# Reading a nanobody interface on a DUF4148 protein

A glutamate sits amid a charged, helical surface of our target, a DUF4148 domain-containing protein from Oxalobacteraceae. The binder facing it is a nanobody of 125 residues. All structures and binding effects here are computed, not measured, and may be mistaken.

Target sequence: MFTMSRKLASIAILTGLAALSIQSSYARDTDFAKDHPRRAEVIQREKHQKATNAKDAKNGSLTQAQAHQLNKEDNSIRREERADAAAGGGRITKSEQKQLNQQENAVNAQRSADIQSNKAGIATGK

Starting binder: QVQLVESGGGLVQAGGSLRLACIASGRTDDIFVMAWFRQAPGKEREFVAAIRLLGGETYYGESVKGRFTISRDNAKNTVYLQMNRLKPEDTAVYFCAASDYATTKTYLPSRYAFWGQGTQVTVSS

This is the structural model for those sequences.
């Protein structure tokens, strides 16, 4: 007398839209680096440089003032990356990535020059 | 706060040369790009040239490429625009501009937070 209610409940539960909708939406939004590889590369590189600047200040290879200035340069590059992405609908171009990377290279070159200058000062003082 | 002061404008005959200077003062450690723009009467501002202060990369507007050179004096917070083979079409007010971040879009006026008052360049035939 009552097998019909079990049939209807079973069919409706097994075809639920939530599972398809959740997986489809989740797959598209879960990995910024997969969706934005150029942005992720620039951002991760900036973060690594700031961590390196802080480490070199702690170990005395850089002065605090030198590390502060290098961090200002990296923060400025991050600000530009955000502005480029905002103008590009959340994406940056290959040319923009190249230019941002060139600026990050210039920060690394300045960090190295500062470390070498400090070493030369110590050696001269002896 | 950053102040920019241009100098070196004037009247010159076509084919001649001028050198503009822009001196930055105030919080100049917050400047990352300096540029020249120009504006003729009744026209939009036009990008002329830009220089990145870290690394020294330069950029030029298409109409001035090969004739104008942007450079800087690291010791004096000064940027120069050497203008050679001037044409009547180069007649404009030239503005110095500075950006407080490392813009990749050096040709966009909206990327520049600080502006000078401008200097008149007039090229007569």
């Amino acid at each position: 007398m009552f097998t019909m209610s079990r049939k209807l409940a079973s069919i409706a539960i097994l075809t639920g839209l939530a599972a398809l909708s959740i997986q489809s939406s989740y797959a598209r939004d879960t990995d910024f680096a997969k969706d934005h590889p150029r942005r992720a590369e620039v951002i991760q590189r900036e973060k690594h440089q700031k961590a390196t600047n802080a480490k070199d200040a702690k170990n005395g290879s850089l002065t605090q003032a030198q590390a502060h200035q290098l961090n200002k340069e990296d923060n400025s590059i991050r600000r530009e990356e955000r502005a480029d992405a905002a103008a590009g609908g959340g994406r940056i171009t290959k040319s923009e990535q190249k230019q941002l990377n060139q600026q990050e290279n210039a920060v690394n070159a300045q960090r190295s020059a500062d470390i070498q200058s400090n070493k030369a000062g110590i050696a001269t003082g002896k | 706060q950053v102040q920019l002061v241009e100098s070196g404008g004037g009247l010159v005959q076509a084919g001649g040369s001028l050198r503009l200077a822009c001196i930055a003062s105030g919080r100049t450690d917050d400047i990352f790009v300096m540029a020249w723009f120009r504006q003729a009467p009744g026209k939009e501002r036009e990008f002329v040239a830009a220089i990145r202060l870290l690394g020294g990369e330069t950029y030029y507007g298409e109409s001035v490429k090969g004739r104008f050179t942007i450079s800087r004096d690291n010791a004096k917070n000064t940027v120069y625009l050497q203008m050679n083979r001037l044409k009547p079409e180069d007649t404009a007010v030239y503005f110095c501009a500075a950006s407080d971040y490392a813009t990749t879009k050096t040709y966009l006026p909206s990327r520049y937070a600080f502006w000078g008052q401008g200097t008149q360049v007039t090229v007569s035939s």

Numbering runs sequentially along each chain, without an antibody scheme. The glutamate is target E80, which meets T103, T104 and R111 of the binder's CDR3 loop. CDR1 lies against target K72, E73 and S76, while CDR2 reaches target Q103, A106, V107 and Q110. Each variant edits the working design, the best binder so far, and is compared with it.

## The loops along the K72 to D84 helix

Change: D29E and A102W. Predicted effect on the binder's hold: looser. In CDR1, D29 forms a salt bridge with target K72; in CDR3, A102 rests on target S76 and hydrogen-bonds to it through the backbone. The variant has no reliable pose. Glutamate keeps the charge, so tryptophan's bulk is the likelier culprit, though the edits are not separated.

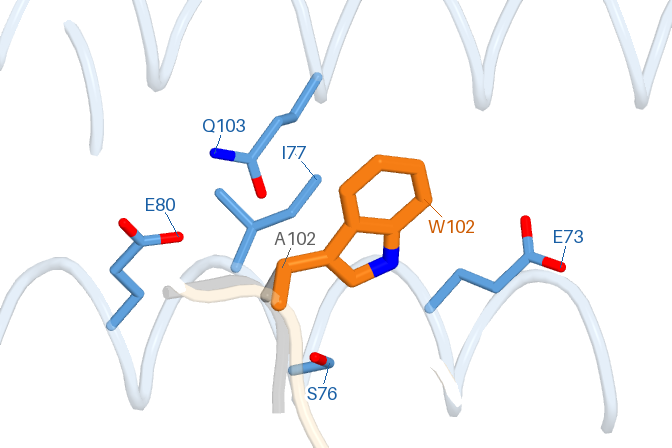
A102W near target S76, I77 and E80, with the old side chain gray, the new one orange and target residues blue. Only one of the repeated predictions is pictured each time, with dashes for its possible hydrogen bonds; the text goes by what most predictions agree on, which may be fewer bonds.

If F32S and R111N are applied, binding is expected to go down. Binder F32 lies against target K72, E73 and S76, and R111 pairs with target E80 and D84. The edits remove an aromatic surface and a complementary charge. Either loss could explain why no dependable complex emerges.

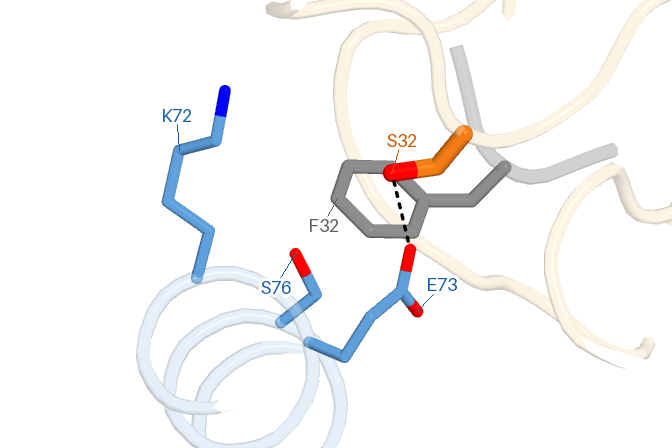
F32S beside target K72, E73 and S76.

Once R52Q and L54H are in the sequence, predicted affinity is about unchanged. In CDR2, R52 leans on target Q103, and L54 on target E73, A106, V107 and Q110. The new glutamine finds no steady partner, and the histidine only grazes target Q69 and E73. Binder D29 also loses its salt bridge. A new hydrogen bond from binder T104 to target Q99 may partly compensate. The starting binder remains the working design.

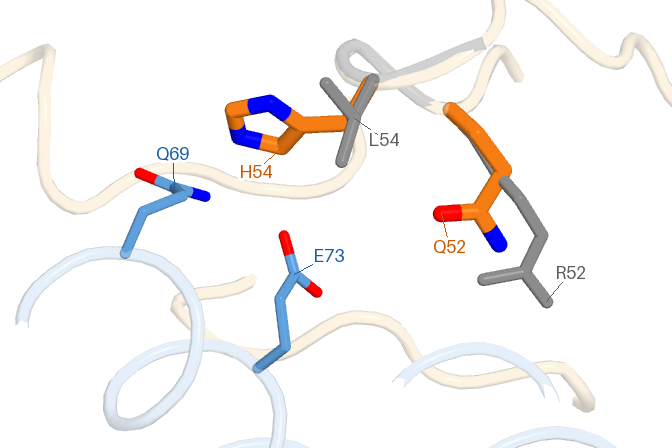
L54H and R52Q near target Q69 and E73, with the old binder laid onto the new pose.

Y101K with A102S is predicted to improve binding. The CDR3 tyrosine covers target S76, R79 and E80, whereas the lysine merely brushes S76. Serine keeps alanine's contacts. Binder T104 gains packing on target D84 and E96 and a backbone hydrogen bond to Q99, although binder D29 and D100 lose their salt bridges. Better seating of T104, or added positive charge near an acidic patch, may account for the gain. Both edits enter the working design.

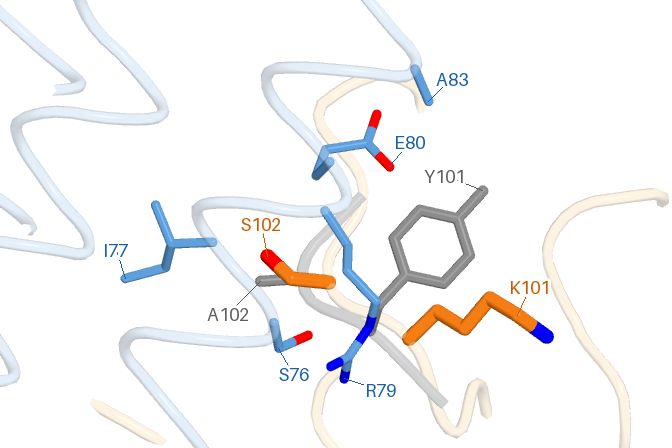
A102S and Y101K beside target S76, R79, E80 and A83.

## CDR3 and its flanking loops

If F32N and T104V are built in, the target should find the binder a much looser partner. Binder T104 hydrogen-bonds to target E80 and D84 and nestles against E96, Q99 and L100. Valine has a similar shape but lacks the hydroxyl that suits those carboxylates. Asparagine also removes the CDR1 ring from target E73 and S76. No credible pose remains, and the blame cannot be divided.

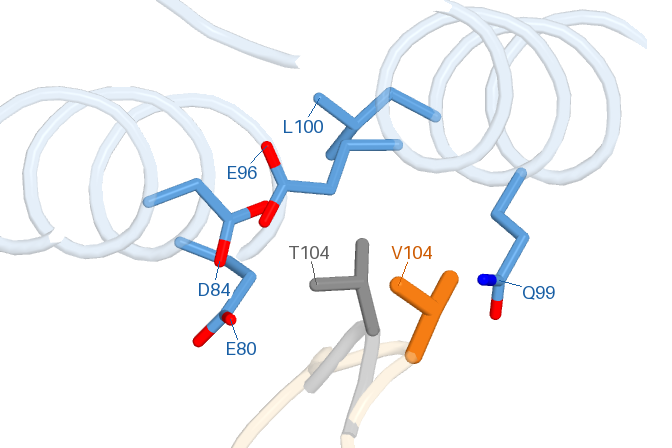
T104V among target E80, D84, E96, Q99 and L100, with the variant laid onto the earlier pose.

With F32D and E57H, the modelled complex seems far more loosely bound. Binder E57, in CDR2, makes only glancing contact with target Q102. Aspartate at 32 replaces a ring with a negative charge near target E73, which could be repulsive. The pose is too uncertain to confirm this.

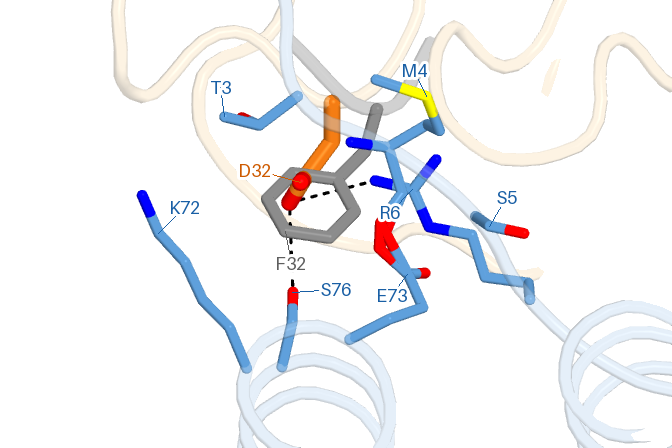
F32D with target K72, E73 and S76, and residues T3 to R6.

Change: R52S and S102H. Predicted effect on the hold: much looser. Binder R52 now hydrogen-bonds to target Q99 and rests on Q103, a reach serine cannot match. Histidine may be too large where binder S102 sits against target S76. The variant has no trustworthy placement.

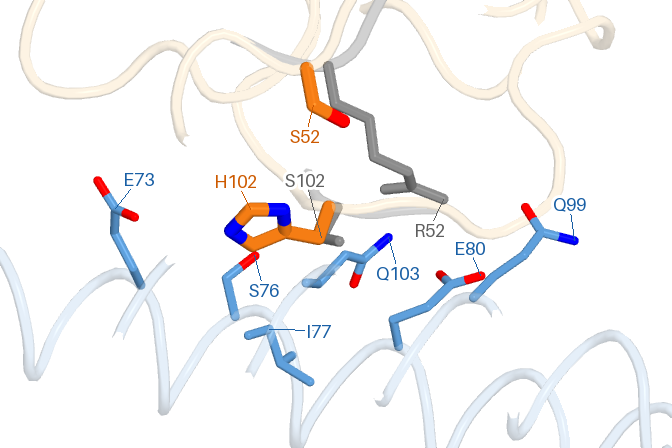
S102H and R52S near target E73, S76, E80, Q99 and Q103.

If Y59H and K101R are applied, binding is expected to go up. In CDR2, histidine gives up tyrosine's hydrogen bond and packing with target Q99, barely reaching it. However, R101 forms a salt bridge with target E80 that the lysine lacked, and binder S102 adds a side-chain hydrogen bond to target S76. These polar gains plausibly outweigh the loss. Both edits are carried forward.

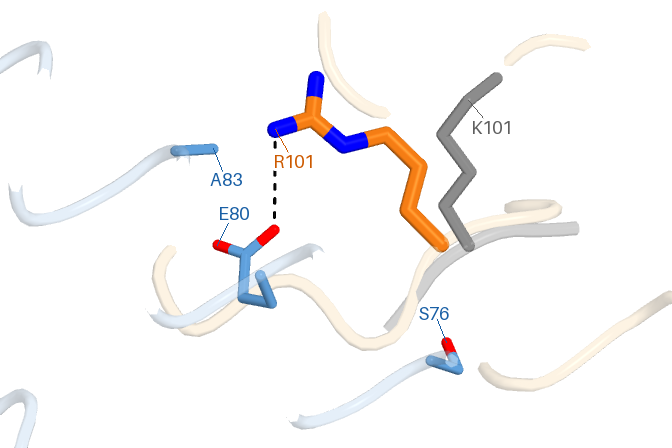
K101R beside target S76, E80 and A83.

## The surface between E80 and Q103

Once T103Y and T104V are in the sequence, predicted affinity is far lower. Binder T103 only skims target E80 and Q103, but tyrosine needs much more room. Valine again removes the hydroxyl that serves target E80 and D84. No reliable pose results, and the recurrence casts suspicion on T104V without isolating it.

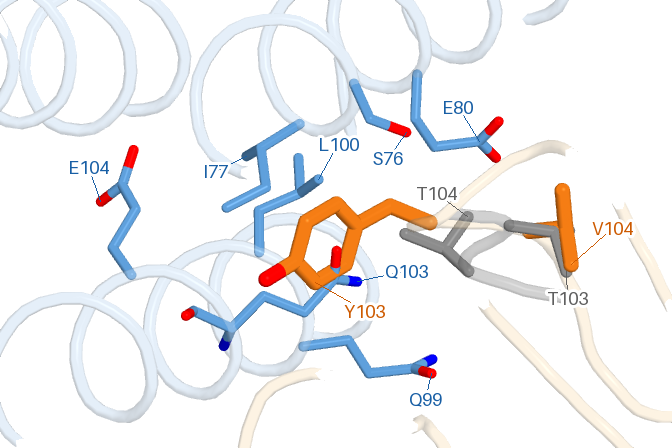
T104V and T103Y near target E80, Q99, L100 and Q103, with the variant laid onto the earlier pose.

R52K with R101H is predicted to impair binding severely. K52 loses arginine's hydrogen bond to target Q99 and hardly reaches Q103. H101 packs against target S76, R79 and E80, but trades the E80 salt bridge for a hydrogen bond. Binder T104 also loses its hold on target D84. The mostly neutral histidine looks well seated, yet that may not repay the polar losses.

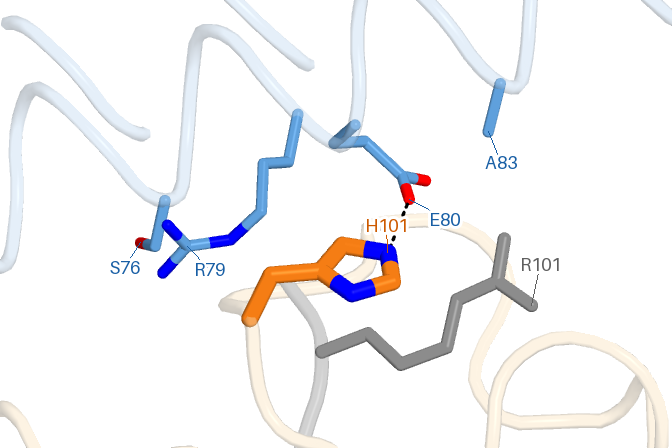
R101H beside target S76, R79, E80 and A83.

If S102L, T103S and T104R are built in, the target should find the binder a far looser partner. Leucine cannot make serine's side-chain hydrogen bond to target S76, while T103S trims a lightly engaged residue. Arginine's charge might suit target E80 and D84, but its length probably does not fit threonine's niche. No convincing complex forms in the model.

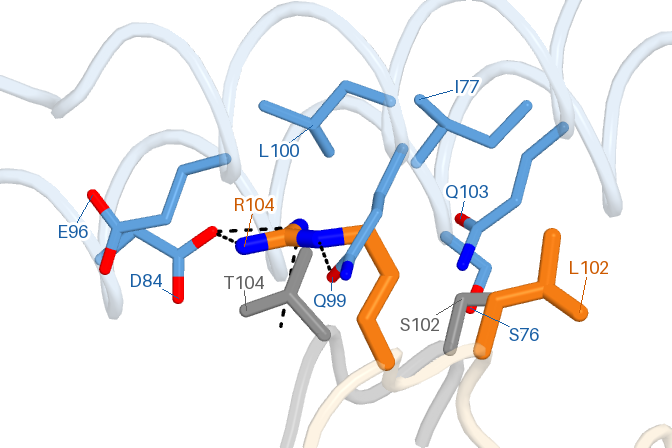
T104R and S102L near target S76, D84, E96, Q99 and L100.

## The K72 edge and the acidic centre

With D29K, G55A and R111K, the modelled complex seems much more loosely bound. Binder K29 keeps the backbone hydrogen bond to target K72 but replaces a salt bridge with like charges. A55, in CDR2, packs on target A106, which glycine only grazed, and K111 preserves the bridge to target E80. Binder R101 loses its own bridge to E80, and S102 its side-chain bond to target S76. Both the charge reversal and these CDR3 losses may contribute.

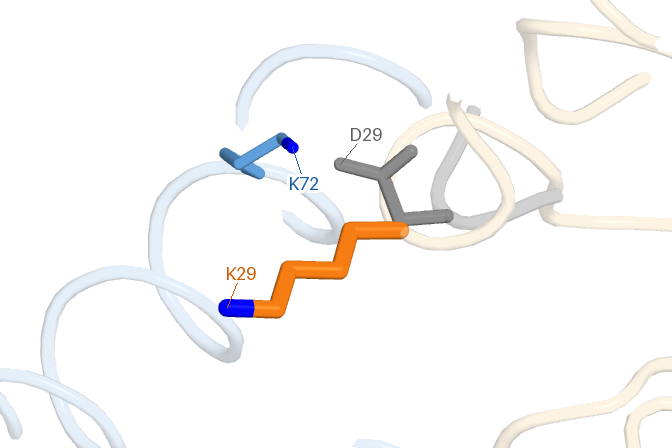
D29K beside target K72.

Change: D30W and F32Q. Predicted effect on the hold: far looser. Tryptophan removes the CDR1 salt bridge from D30 to target K72, and glutamine takes the ring away from target E73 and S76. With no dependable pose, nothing suggests that a ring at 30 can replace the one at 32.

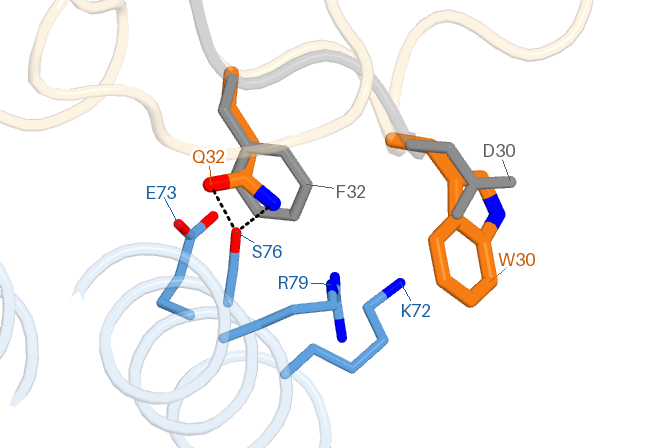
F32Q and D30W near target K72, E73, S76 and R79.

If R52Q and S102P are applied, binding is expected to go down sharply. Glutamine shortens the side chain reaching target Q99 and Q103. Proline has neither a hydroxyl nor a backbone NH, and it constrains the loop beside target S76. No reliable pose remains. R52Q was tolerated in an earlier setting, so proline is the stronger suspect.

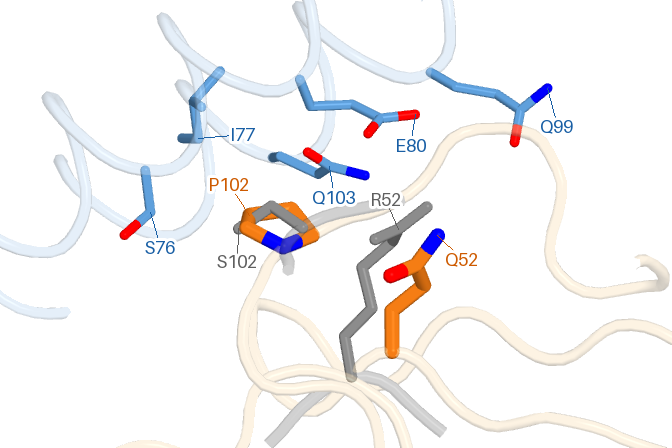
S102P and R52Q near target S76, E80, Q99 and Q103.

## CDR3 against E80 and D84

Once T104I and R111Y are in the sequence, predicted affinity is much lower. Isoleucine keeps threonine's branching but offers target E80 and D84 no hydroxyl, and tyrosine removes R111's salt bridge to E80. The pose becomes unreliable, plausibly because these carboxylates lose their partners.

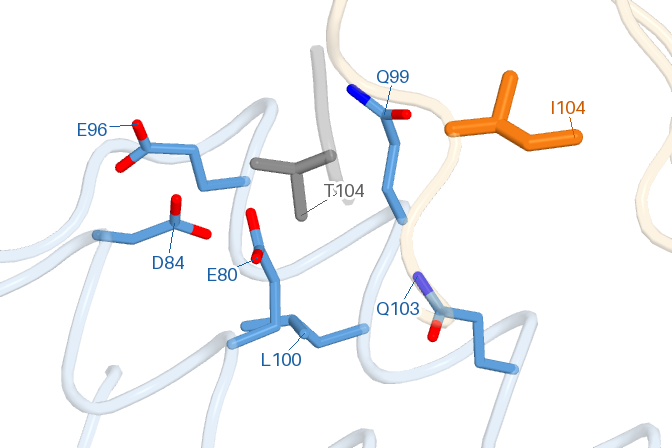
T104I among target E80, D84, Q99 and L100, with the variant laid onto the earlier pose.

F32G, R52Y and T104N together are predicted to impair binding greatly. Glycine strips away the packing on target E73 and S76, and tyrosine replaces a flexible, charged contact with target Q99 and Q103. Asparagine is polar but may not reproduce threonine's geometry at target E80 and D84. Without a credible pose, the causes remain entangled.

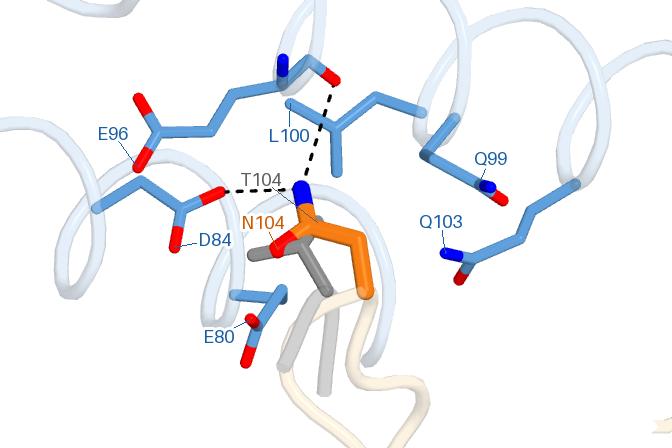
T104N among target E80, D84, E96, Q99 and L100.

If R101K, S102G and T106P are built in, the target should find the binder a much tighter partner. K101 gives up arginine's salt bridge and lies along target R79, E80 and A83. G102 leaves target S76 and makes a backbone hydrogen bond to E80. Binder position 106 has no steady contact before or after.

Elsewhere, binder R52 gains a salt bridge with target E73, F32 regains target K72, and the D100 backbone bonds to target R79. Binder T104 loses its backbone bond to target Q99, and K105 its bridge to target D84. Glycine's freedom and proline's stiffness may together reseat CDR3, but no edit can be credited alone. All three are kept.

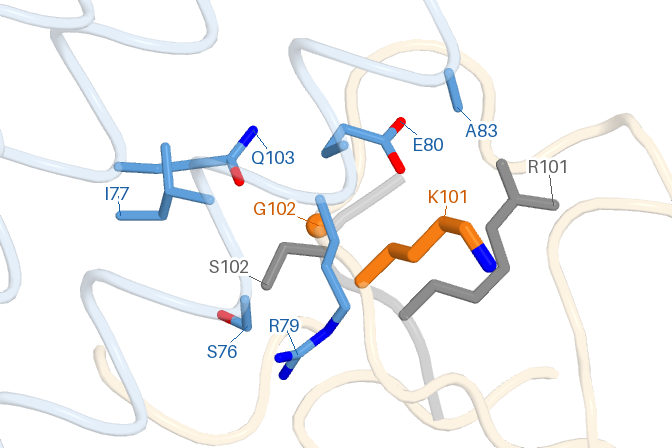
S102G and R101K beside target S76, R79, E80, A83 and Q103.

## What the target wants

That variant is the best overall, with a confidently modelled interface and far stronger predicted binding than the start. Its net edits are Y59H, Y101K, A102G and T106P.

Final binder: QVQLVESGGGLVQAGGSLRLACIASGRTDDIFVMAWFRQAPGKEREFVAAIRLLGGETHYGESVKGRFTISRDNAKNTVYLQMNRLKPEDTAVYFCAASDKGTTKPYLPSRYAFWGQGTQVTVSS

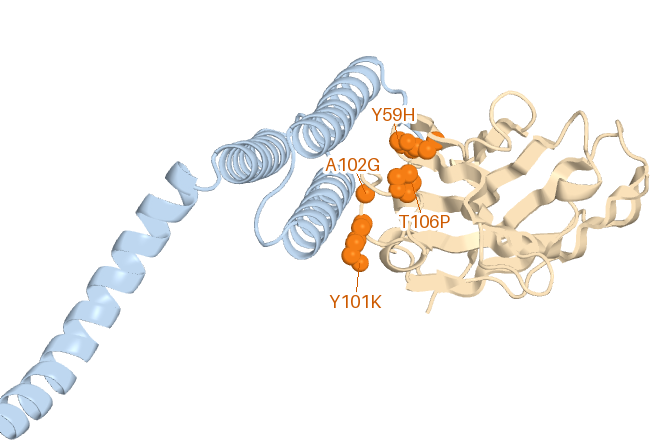
The whole final complex, with the target pale blue, the binder pale orange and side chains that differ from the start as orange spheres.

The predictions favor a CDR3 that surrounds target E80 with hydrogen-bond donors and positive charge. Binder positions 102, 104 and 105 bond to it through the backbone. T104 offers its hydroxyl to target E80 and D84 while packing on Q99 and L100, R111 bridges to both acids, and K105 pairs with target E96. Binder position 101 suits lysine or arginine, without needing a salt bridge, and position 102 suits a very small residue.

Around this centre, the models favor binder D29 and D30 opposite target K72, D100 opposite target R79, and an aromatic F32 against target K72, E73 and S76. Binder R52 links target E73, S76 and Q103, although one variant tolerates its replacement.

The predictions argue against bulk or proline at binder position 102, replacing F32 or T104, removing the charge at 111, and placing lysine at 29. Because every variant combines edits, these cautions are inferences from patterns, firmest where a position recurs.